A binder for this site on the deoxyribose-phosphate aldolase of Actinomycetota had to cover a chemically mixed surface. Leucines and alanines offered a shallow nonpolar patch, but around it lay arginines, glutamates and a loop of small residues with exposed backbone. The problem was to bury the nonpolar part without leaving polar groups short of partners.

Target sequence: MTELAGRLQHTNVRPDATRADVERLLTESLEHGFHGAMVNPIWVPLAASALAGSGVRVCTALDFPMGGATTGSVAAQASEVRRLGADEVDVMTKVGWLRSGMEAEYREHLAAVVAAADGAPVKAMLEAAQLTPEELARAVELAIDAGVTYVKNSSGFGGGDATPELVRELVRLAAGRVRVKASGGIRTREQAEALVEAGAELLGSSAGVAIVGGAPSVGEPGAY

Starting binder, a 63-residue minibinder: MTKDEKFIKQLKALEKYKFRQLDYILEELEETGDVEKAVRKIRENNDNYDFGLGVIIEQYLKQ

All structures and all effects of sequence changes described here were inferred by computation, and none was measured.

The starting binder used two helices. On the first, Gln10, Ala13 and Leu14 lay along the target's Ser49 and its Ala52–Gly53–Ser54 loop, while Tyr17, Gln21 and Tyr24 met the region around target Arg83 and Leu84. On the second, Asp47 and Asn48 hydrogen-bonded to target Arg19, Phe51 rested on target Glu23, Leu26, Leu46 and Ala50, and Val55 touched target Leu30. Each candidate was compared with the baseline, the best design up to that point, and every replacement was in the binder.

If Asn48Leu were made, the prediction ran, binding would probably be severely compromised. Asn48 had hydrogen-bonded to target Arg19 and packed against target Leu46. The leucine candidate could not be placed reliably on the target, so its contacts were unknown. A branched, nonpolar side chain may have been too bulky for this partly polar spot.

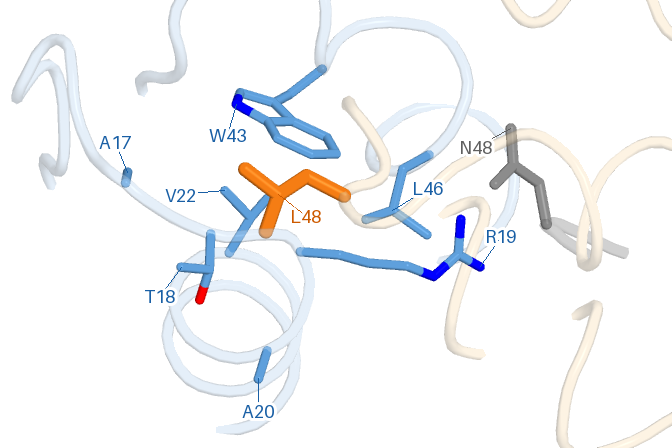
Asn48Leu is laid onto the earlier design's pose near target Arg19, Trp43 and Leu46, with the old side chain gray, the new one orange and target residues blue. Only one of the repeated predictions is pictured each time, with dashes for its possible hydrogen bonds; the text counts only contacts that most of the models share.

Introduced into the starting binder, Leu14Tyr was a neutral change for predicted binding. Leucine had packed against target Ser49, whereas tyrosine only grazed Ser49 and Ala52. The larger ring apparently found little to bury, and Leu14 stayed.

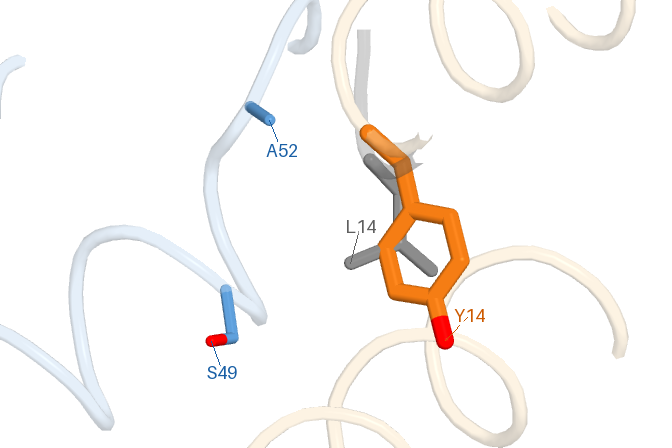
Leu14Tyr is shown beside target Ser49 and Ala52.

With Gln10Phe, the binder was predicted to bind far less tightly. Glutamine had lain against target Gly53 and Ser54, and phenylalanine left no dependable pose to inspect. A loop that presents mostly backbone plausibly suited a flexible, polar side chain better than a rigid ring unable to donate hydrogen bonds.

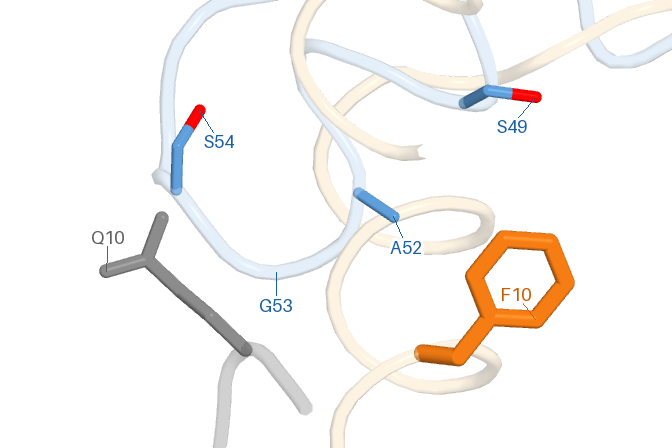
Gln10Phe is laid onto the earlier design's pose beside target Ala52, Gly53 and Ser54.

After Phe51Tyr, the modelled binder held the target more tightly than the baseline did. The ring kept its packing on target Glu23, Leu46 and Ala50 but lost Leu26. Nearby, binder Asp47 traded its backbone hydrogen bond to target Arg19 for a salt bridge, and binder Asn48 gave up its own bond to Arg19 and gained packing on target Pro45. Binder Tyr17 lost contact with target Ser49. The new hydroxyl showed no hydrogen bond, so the benefit may have come from this resettling of the interface. Tyr51 entered the baseline.

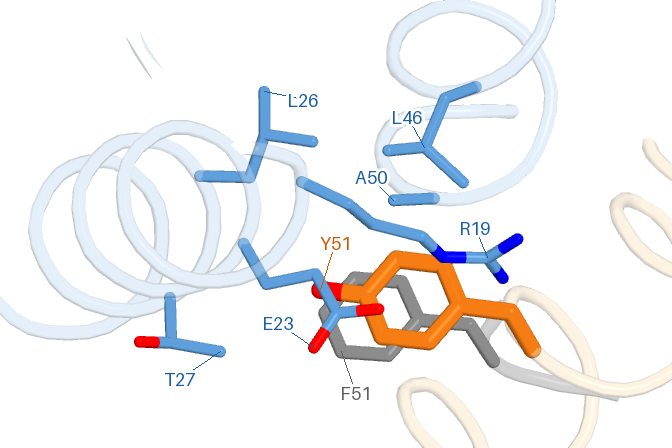
Phe51Tyr is shown among target Arg19, Glu23, Leu26, Thr27, Leu46 and Ala50.

Had Tyr24Phe been adopted, predicted binding would probably have been untouched. Both rings packed on target Arg83, which suggested that the aromatic face supplied the contact and the hydroxyl was dispensable. The baseline kept Tyr24.

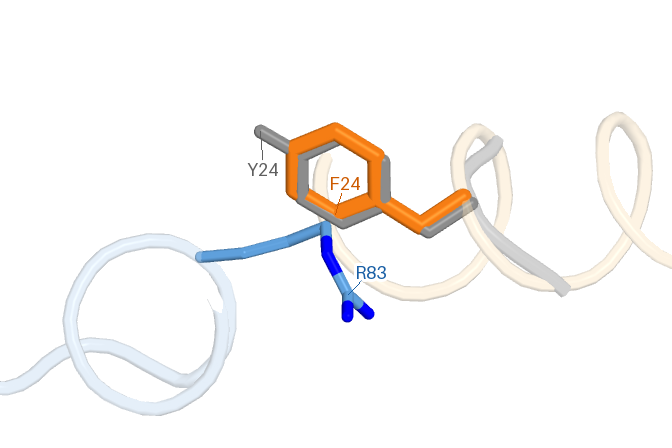
Tyr24Phe is shown next to target Arg83.

Asp47Ser was a setback for computed binding. The salt bridge to target Arg19 gave way to hydrogen bonds with the same residue, one involving backbone, and binder Tyr51 gained hydrogen bonds to target Thr27 and the backbone of Glu23. These neutral bonds apparently did not make up for the charge pair, so Asp47 was retained.

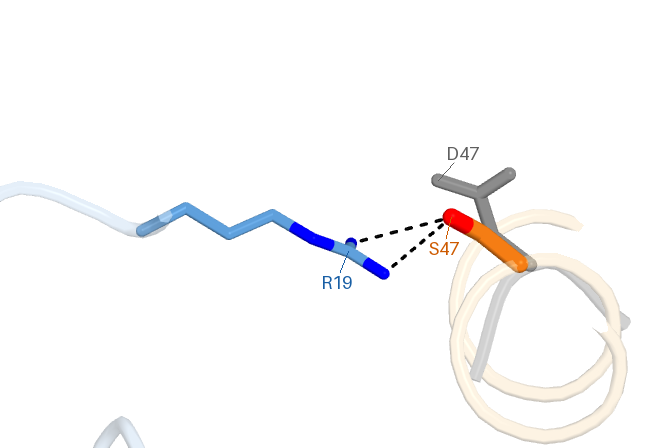
Asp47Ser is shown with target Arg19.

With Ala13Arg and Asn48Ala together, the binder appeared in the model to bind less tightly. Arg13 extended alanine's contact with target Ala52 to Gly53. Ala48 lost the packing on target Pro45 and Leu46 and made a backbone hydrogen bond to Ser49, while binder Val55 gained contact with target Ala50. This candidate alone could not show which replacement was responsible, and neither was kept.

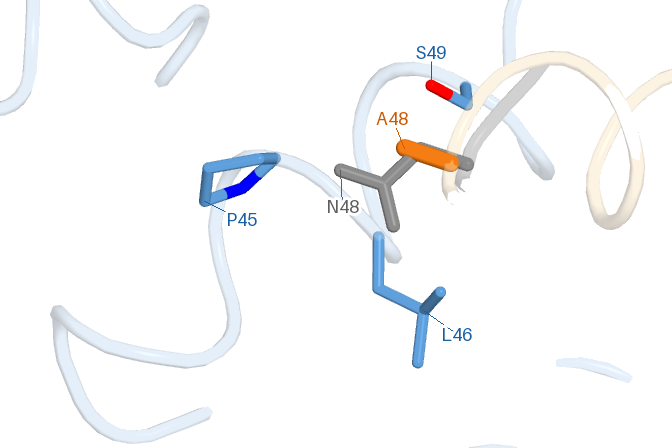
Asn48Ala is shown near target Pro45, Leu46 and Ser49.

After Gln10Arg and Leu53Arg, the binder was expected to hold on more tightly than the baseline. Arg10 preserved glutamine's packing on target Gly53 and Ser54 and added hydrogen bonds to the backbone of target Ala50 and Ala52. Binder Leu14 also gained packing on Ala52. Arginine's long reach and multiple donors suit exposed carbonyls where a helix runs into a loop. Binder position 53 made no steady target contact as either residue, which made Arg10 the likelier contributor, although the two were never separated. Both were carried forward.

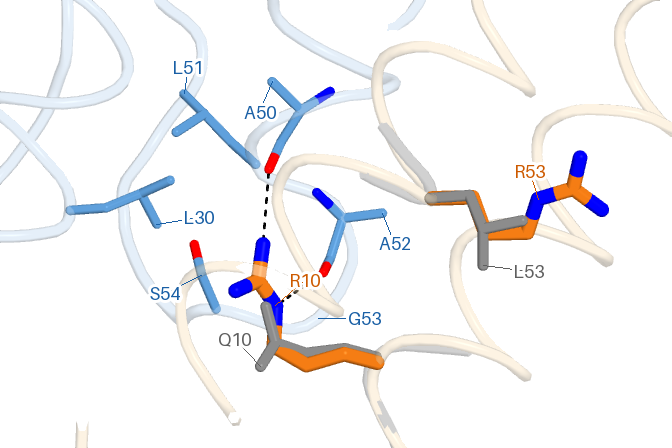
Gln10Arg and Leu53Arg are shown with target Leu30 and the stretch from Ala50 to Ser54.

If Ala13Arg and Gln21Arg were added to this new baseline, predicted binding would probably be compromised. Arg13 again touched target Ala52 and Gly53, and binder Leu14 lost its packing on Ala52. At position 21, glutamine's hydrogen bond to the backbone of target Arg83 was exchanged for packing on Leu84. Either change could have carried the cost, and both were dropped.

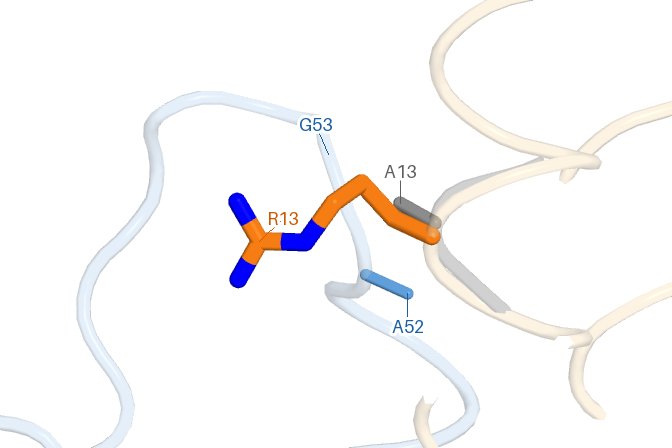
Ala13Arg is shown beside target Ala52 and Gly53.

Introduced together, Arg20Lys and Gln21Arg set back the modelled binding. Position 20 had no persistent target contact before or after, while Arg21 again lay on target Leu84 without the bond to the Arg83 backbone. That lost bond, perhaps with repulsion between the two arginines, was the more plausible cause. The baseline stood.

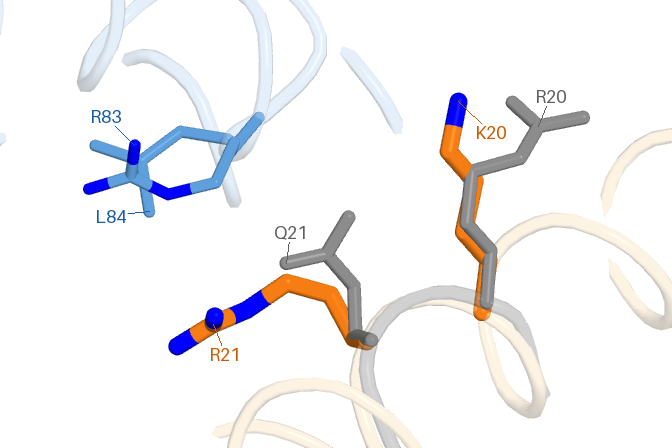
Gln21Arg and Arg20Lys are shown with target Arg83 and Leu84.

With Gln59Glu, the binder was predicted to bind less tightly. In the baseline, Gln59 packed on target Leu30, which glutamate scarcely reached. The two side chains are nearly the same shape, so charge was the likely issue: a carboxylate is costly to bury against leucine, and target Glu31 lay next door. Gln59 remained.

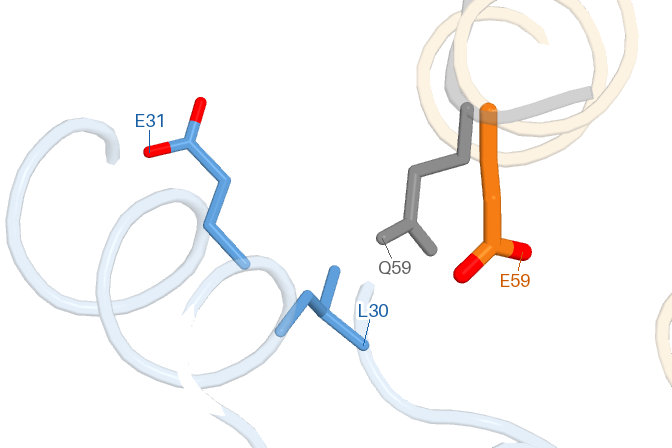
Gln59Glu is shown near target Leu30 and Glu31.

After Ala13Arg and Tyr24Phe, the computed hold on the target was looser than the baseline's. Phe24 packed on target Arg83 as tyrosine had, and Arg13 once more spanned target Ala52 and Gly53. Since Tyr24Phe had been neutral on an earlier baseline, suspicion fell on Arg13, although its contacts did not explain the loss. Neither was adopted.

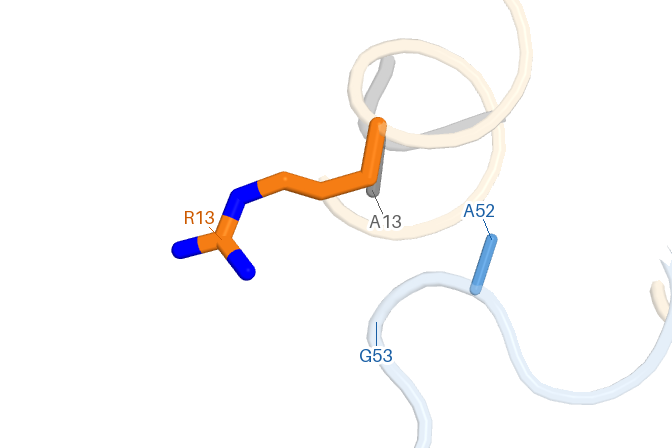
Ala13Arg is shown against target Ala52 and Gly53.

Had Tyr24Phe and Asp50Glu been kept, predicted binding would probably have stayed about the same. The ring at 24 still lay on target Arg83, and neither acid at binder position 50 engaged the target steadily. The baseline was unchanged.

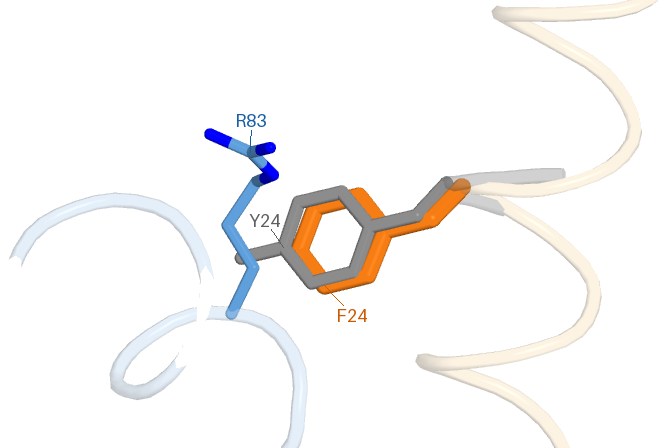
Tyr24Phe is shown alongside target Arg83.

Combined, Gln21Arg and Gln59Glu were a setback for expected binding. Arg21 again swapped the bond to the target's Arg83 backbone for packing on Leu84, and Glu59 lost steady contact with target Leu30. Binder Asn48 regained a hydrogen bond to target Arg19, but Asp47 lost its salt bridge and Leu14 its packing on target Ala52. Gln59Glu had been unfavorable alone, so Arg21's share was uncertain. Both glutamines stayed.

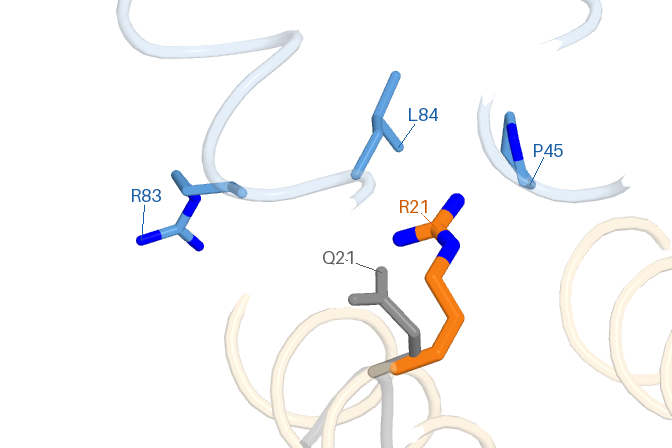
Gln21Arg is shown with target Pro45, Arg83 and Leu84.

With Asn48Ala alone, the binder was predicted to bind about as tightly as the baseline. Packing on target Pro45 and Leu46 again gave way to a backbone hydrogen bond to Ser49. Asn48 was kept, but its side chain looked dispensable here. That pointed to Arg13 in the earlier pairing and to bulk as leucine's problem, though those candidates had different baselines.

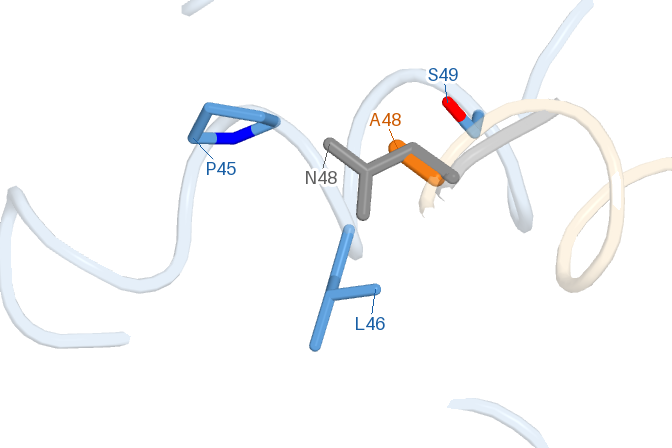
Asn48Ala is shown beside target Pro45, Leu46 and Ser49.

The best design overall carried Gln10Arg, Phe51Tyr and Leu53Arg. Its predicted binding was far better than the starting binder's, and its interface was modelled with confidence.

Final sequence: MTKDEKFIKRLKALEKYKFRQLDYILEELEETGDVEKAVRKIRENNDNYDYGRGVIIEQYLKQ

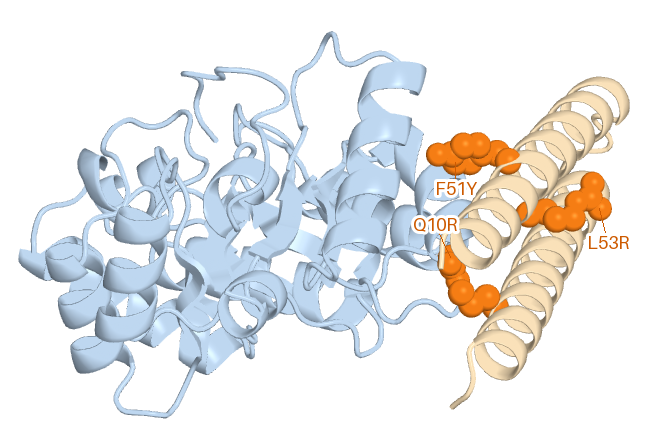
The whole final complex is shown with the target pale blue, the binder pale orange and the side chains that differ from the start as orange spheres.

On the binder's first helix, the predictions favored a long hydrogen-bond donor at position 10 for the backbone of target Ala50 and Ala52, with the caveat that Arg10 arrived together with Arg53. They supported keeping alanine at 13, glutamine at 21 for the target's Arg83 backbone, and either tyrosine or phenylalanine at 24. Leucine sufficed at 14. Tyr17 packed on target Ala48 and Leu84 and bonded to the Leu84 backbone, but was never varied.

On the second helix, they favored an acid at 47 opposite target Arg19, a compact residue at 48, tyrosine at 51 over target Glu23, Leu46 and Ala50, and uncharged glutamine at 59 against target Leu30. The replacements to avoid were above all Gln10Phe and Asn48Leu, followed by Asp47Ser and Gln59Glu. Arginine at 13 or 21 was never tested alone, but every candidate containing either was predicted to bind less well.